# Shaping a nanobody against a Pectobacterium phage tail assembly protein

The starting design is a nanobody that sits against the helices of a phage tail assembly protein from Pectobacterium, or possibly one domain of it.

Starting design: QLQLVESGGGLVQAGGSMRLSCAASGSVSDYVMGWHRQAPGKQRELVAAIYDDRTIYDDSVKGRFTISRDNTKNTVYLQMNSLKVEDTAVYYCARKELGYIFTTYWGQGTQVTVSS

Target: MNTDVQTEIIVLSSKITDDKTKMSYEQVELREPLLVQVEQFYAVSKKDGGLAGMRTLVALVGNISEQVVKNMAYSDFKKCQGYLIAFLDDTPSTNGGS

The predicted pose of the binder on its target:
């Protein structure tokens, strides 16, 4: 693994404060998900649907709580979603890898 | 049923340019649209993606390739400039959808061959 990992900054429409840590976020930094994070995305998606899975994945990759993710403007969340699923190409029947 | 049809591939000299097109039988505006490529003996890899008003490029193509779309024609493009022999691959268009399950729809691919 190289040390220069490509990342994506999503600037949030409004500042969101984590109720427990009192940390505030004006942006989220995302990167290509790790395999274990993708595995958790699929596990949550299977149980609770794709939106719930993606909420979990944004939280894991962004190193933020699910409460912060839940409070994003939907358009901001969709930008996070778009970035992350660009790396996912898995379907049960047609995916050749990567 | 969604169909994605790539076109525009062929043979090109190194340093040249080529534009790929992906005609979709449905909308491209509300989805993540991507170009992937697969060289012989390698795994298929992401080349570029477009979603909302944002784009992603693999580092190996950044500055040389441009993804764009025309939502009224349900078409996605990949403009490839300064082509290198290493860009030789089958290029696939993809539409990626997050519903209750995550689904990727793939085109059949178009061959790009860059000669030295």

Numbering runs sequentially along each chain, without an antibody scheme. In the binder's CDR3, L98 and F102 cover a largely hydrophobic patch around target F41 and I85. CDR1 and CDR2 lie along the target helix containing G82, Y83 and A86, while framework W106 meets the acidic loop that follows it, at target D89.

All structures and changes in binding described here come from computation, not experiment. Each mutant is compared with the parent sequence, the best design so far, and its substitutions are carried forward only if predicted binding improves.

## The helical face and its flanking loops

The first mutant combines V32F and Y100F. V32 rests on target G82, I85 and A86, and Y100 on target D48 and G49. The complex is likely looser than with the parent sequence. F100 keeps the tyrosine's contacts, but F32 loses G82, and binder L46 leaves target A86 and F87. A bulky ring at position 32 may shift the binder on the helix.

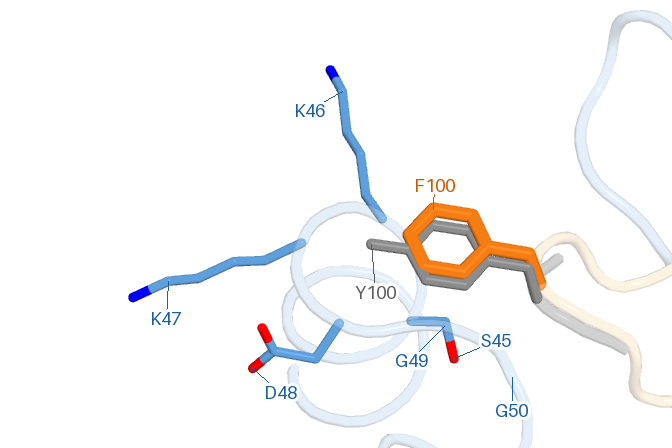
Y100F beside target D48, G49 and G50, with the old side chain gray, the new one orange and target residues blue. The close-ups each come from a single predicted structure, whose polar contacts are dashed; the description keeps to bonds found in a majority of the models.

K96R replaces a lysine that lies against target I85 and A86 and hydrogen-bonds to the backbone of A86 and L88. The predicted verdict is strongly unfavorable. No reliable pose emerges, perhaps because the broader guanidinium group cannot fit where the lysine's amine meets the backbone.

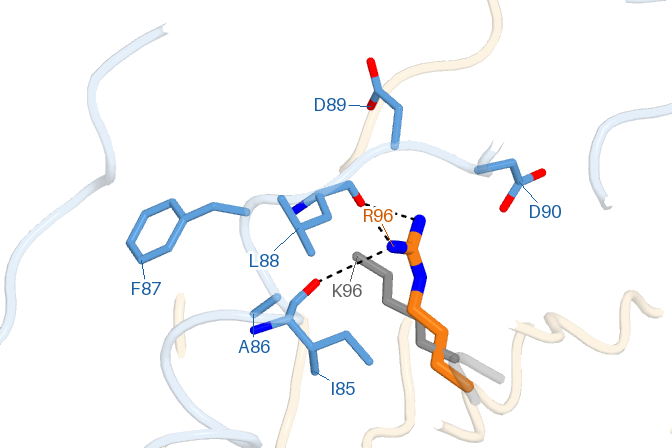
K96R near target I85, A86 and L88.

D52Y, at a residue grazing target K79, is paired with Y100F beside target D48 and G49. Binding probably persists about unchanged. Y52 reaches target K78 and F100 keeps its contacts. The tyrosine hydroxyl at position 100 seems dispensable, which casts suspicion on V32F in the earlier pair.

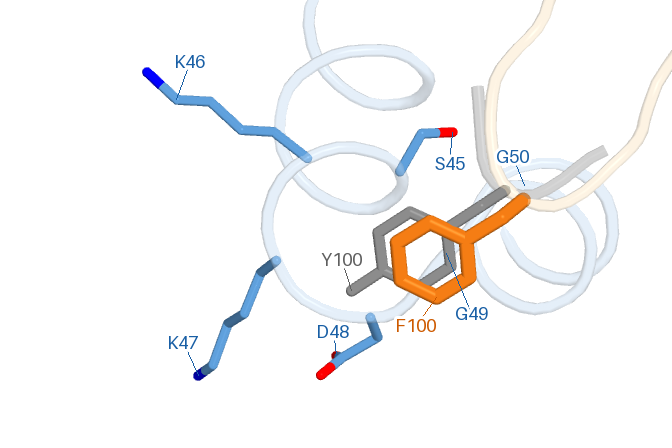
Y100F alongside target S45 through G50.

I56Y and T104H alter a residue resting on target Y83 and one skimming target L88, D89 and T91. The complex is likely much looser. The binder cannot be placed with confidence; either new ring might crowd the interface.

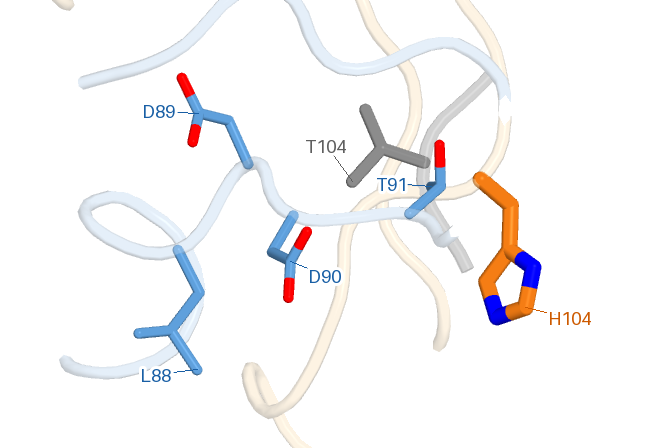
T104H, laid onto the earlier design's pose, near target L88 through T91.

T104I alone changes the same threonine at the edge of target L88, D89 and T91. The computed verdict is favorable, and I104 enters the parent sequence. Isoleucine settles against D89, and its extra nonpolar surface plausibly fills space that threonine leaves open.

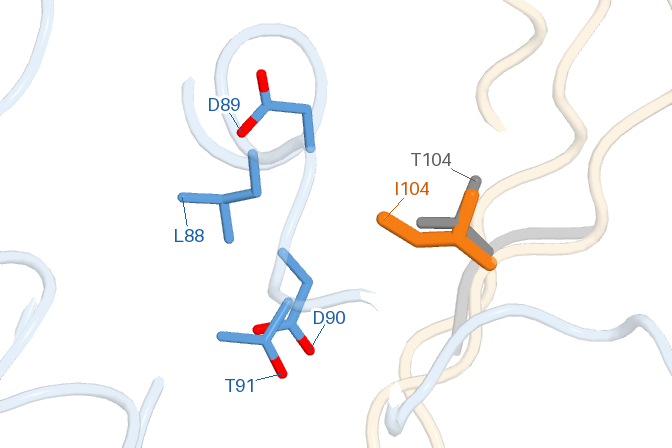
T104I beside target L88, D89, D90 and T91.

V32F, over target G82, I85 and A86, now accompanies Y100G, where tyrosine touches target D48 and G49 and shares a backbone hydrogen bond with G50. Binding probably deteriorates sharply. F32 again loses G82, while G100 loses the hydrogen bond and only brushes the target. Glycine's flexibility may compound a poor fit at position 32.

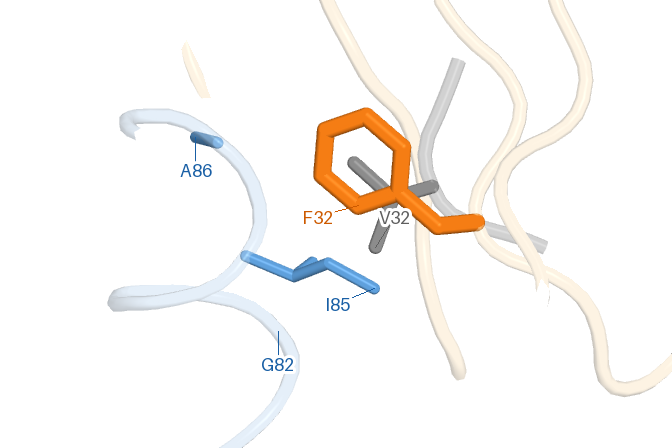
V32F facing target G82, I85 and A86.

## The hydrophobic patch and the adjoining helix

L98H replaces a leucine nestled among target F41, G50, M54 and Q81. The complex is likely looser than with the parent sequence. Histidine keeps these neighbors and adds a hydrogen bond to the G50 backbone, which presumably fails to repay the cost of burying a polar ring.

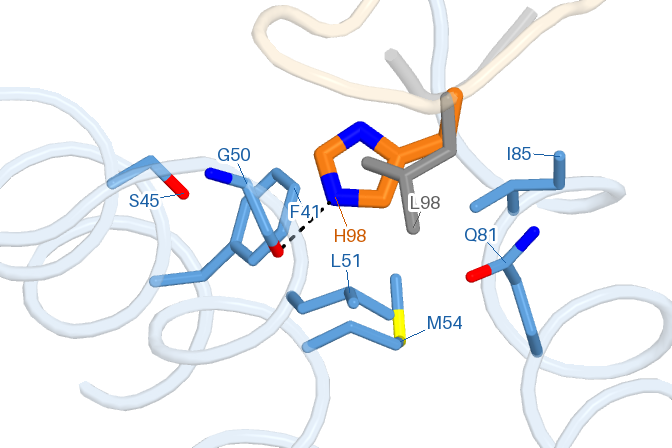
L98H among target F41, G50, M54 and Q81.

V32T and Y51F come together. V32 touches target G82, I85 and A86; Y51 touches target K79, G82 and Y83 and, in the current model, bonds to the Y83 backbone. The predicted verdict is favorable, and both substitutions are kept. T32 hydrogen-bonds to the G82 backbone while still touching I85 and A86, and F51 retains only its packing against G82 and Y83. Threonine offers a polar bond at about valine's size, though either change could be responsible.

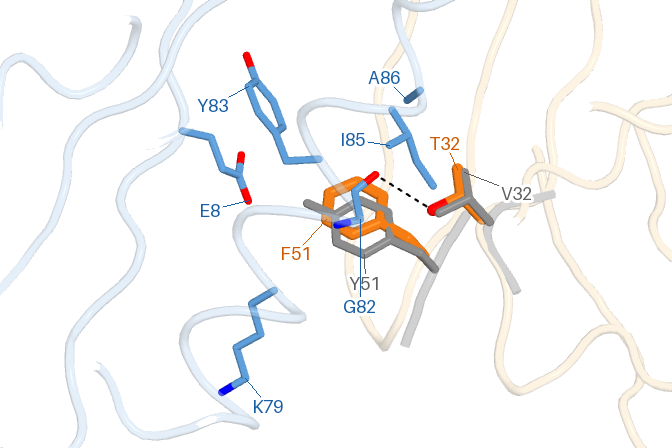
Y51F and V32T along target K79, G82, Y83, I85 and A86.

Y100R and I104D replace residues lying against target D48 and G49, and target D89 and D90, respectively. Binding probably deteriorates. R100 keeps only the backbone bond to target G50, D104 makes just glancing contact, and binder K96 loses its bond to target A86. Repulsion between D104 and the acidic loop may contribute.

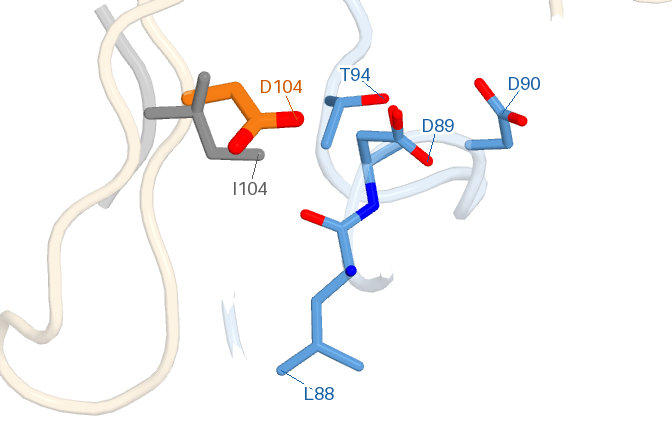
I104D near target L88, D89, D90 and T94.

K96M changes the lysine bonded to the backbone of target A86 and L88, while G99R changes a glycine now just brushing target G50 and L51. The complex is likely far looser. M96 touches target I85 and A86 but cannot donate those hydrogen bonds, and R99 gains no contacts. Together with K96R, this suggests that both the amine and the shape of lysine matter.

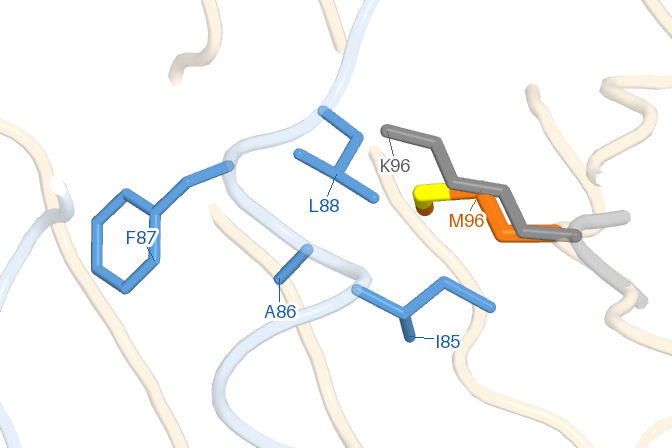
K96M beside target I85 through L88.

L98I and F102L act on one patch, where L98 meets target F41, G50, M54 and Q81, and F102 meets target F41, Y42, I85 and L88. The modelled verdict is favorable, and both join the parent sequence. These contacts all survive and I98 adds I85, although binder Y100 leaves target D48. The aliphatic pair may fit the patch more snugly.

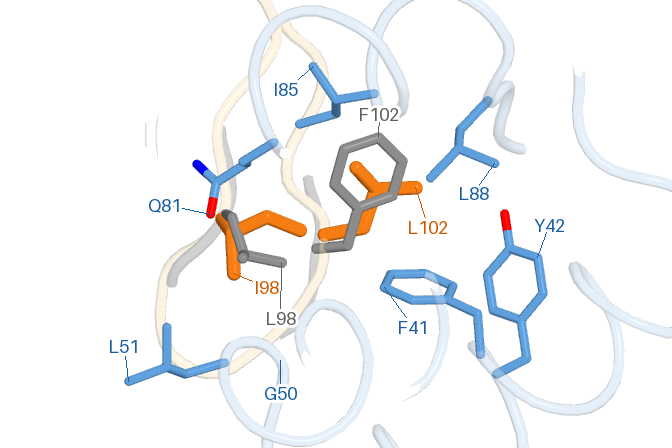
L98I and F102L against target F41, Y42, Q81, I85 and L88.

## The strand and the helix beside it

R54Q and I56L alter CDR2. R54 forms a salt bridge with target E8 and bonds to the backbone of target I9, while I56 rests on target Y83 and F87. Binding probably weakens. L56 keeps both neighbors, but Q54 makes only a hydrogen bond to E8, so losing arginine's hold on the strand is the likelier cause.

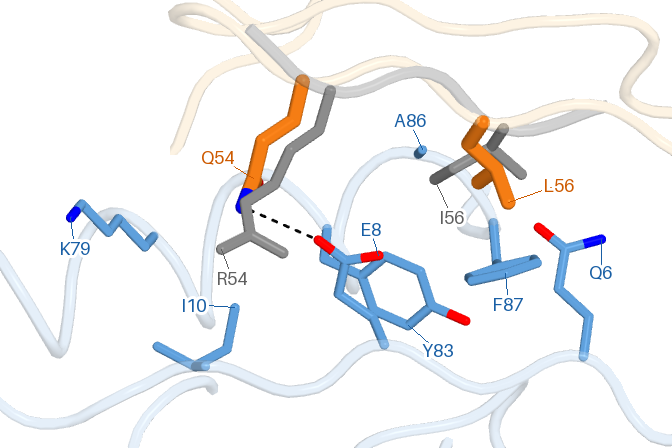
I56L and R54Q near target E8, Y83 and F87.

T32F replaces the threonine bonded to target G82, and I98L restores leucine where isoleucine touches the patch, including target I85. The complex is likely looser. F32 loses the hydrogen bond, L98 loses I85, and a salt bridge between binder R44 and target D89 disappears. Either substitution could account for the decline.

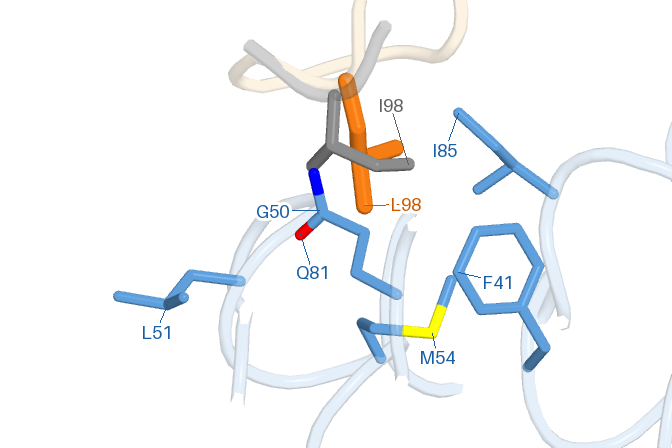
I98L among target F41, M54, Q81 and I85.

## The rim and the acidic loop

D52N and Y105I change a residue that skims target K79 and one without steady target contact. The predicted verdict is unfavorable. Neither position gains or loses a partner, so the contacts do not explain the result.

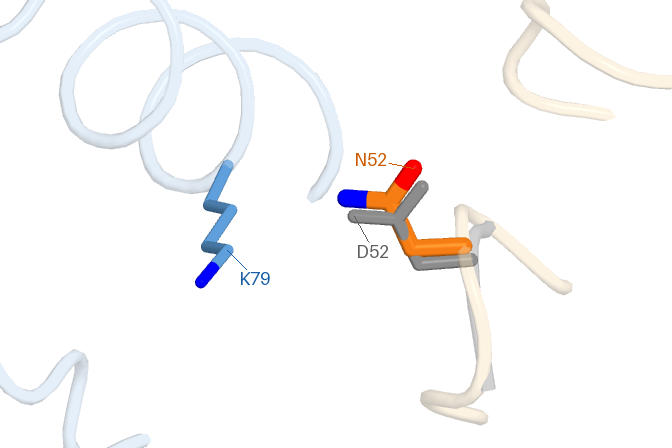
D52N near target K79.

E97F, at a residue grazing target I85, comes with I104K, at one lying against target D89 and D90. Binding probably deteriorates greatly. No dependable pose is found, so the cause is unclear, but a positive charge offered to the acidic loop does not appear sufficient to carry this pair.

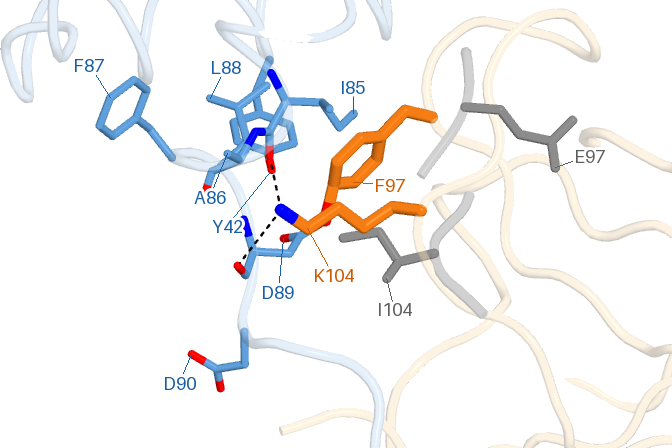
I104K and E97F near target I85, D89 and D90.

I104Y alone replaces the isoleucine resting on target D89 and D90. The complex is likely much looser. Tyrosine adds hydrogen bonds to the backbone of target L88 and D89, but binder R44 loses its salt bridge to D89 and binder W106 its bond to D90. The large ring seems to win its own contacts at the framework's expense.

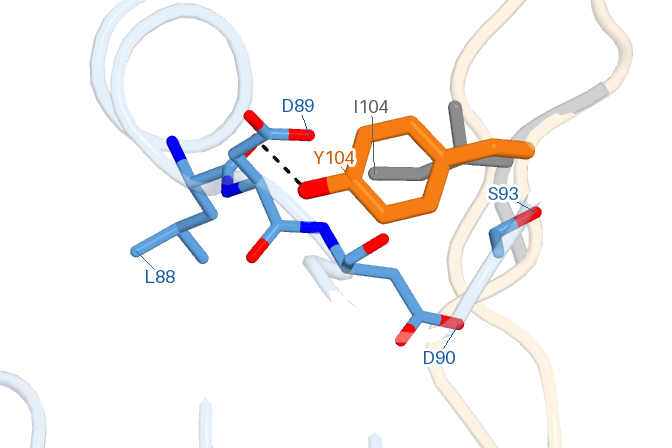
I104Y beside target L88, D89, D90 and S93.

D53T changes a CDR2 residue with no lasting target contact. The computed verdict is neutral, and the parent sequence stands. Threonine also stays clear of the target, which probably explains the indifference.

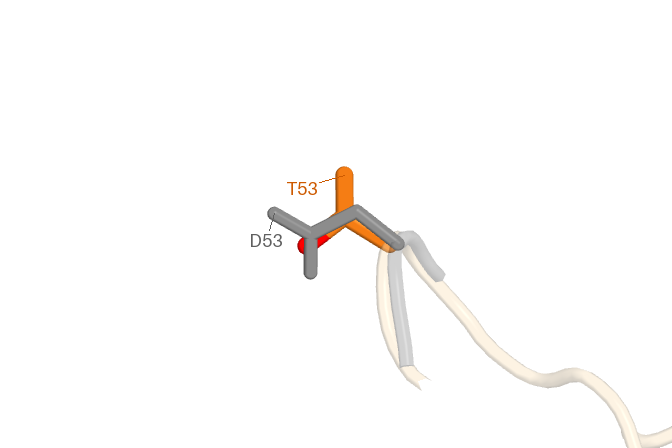
D53T, with no target residue close enough to be drawn.

## The whole interface

The best design carries V32T, Y51F, L98I, F102L and T104I. It is predicted to bind far better than the starting design, and its interface is modelled with confidence.

Final design: QLQLVESGGGLVQAGGSMRLSCAASGSVSDYTMGWHRQAPGKQRELVAAIFDDRTIYDDSVKGRFTISRDNTKNTVYLQMNSLKVEDTAVYYCARKEIGYILTIYWGQGTQVTVSS

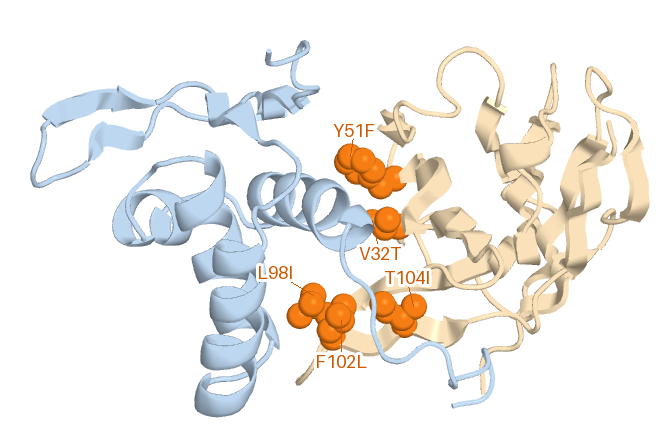
The final complex, with the target pale blue, the binder pale orange and side chains that differ from the start as orange spheres.

The predictions favor aliphatic side chains at binder positions 98 and 102, over the target patch around F41 and I85. Along the helix they favor a small hydrogen-bonding threonine at binder position 32 together with phenylalanine at 51. Both preferences rest on paired substitutions. Polar anchors surround this core: binder K96 holds the backbone of target A86 and L88, binder R54 pairs with target E8, and the backbone of binder Y100 meets target G50. At the acidic loop, a medium-sized hydrophobic residue at binder position 104 fares best, leaving framework R44 and W106 able to reach target D89 and D90.

The same predictions argue against replacing binder K96, a polar ring at 98 or a bulky ring at 104. Less directly, because other substitutions accompany them, they discourage phenylalanine at 32, charge at 104, and the loss of R54 or of the aromatic ring at 100. An added hydrogen bond is not expected to help if it buries too much polarity or displaces existing contacts.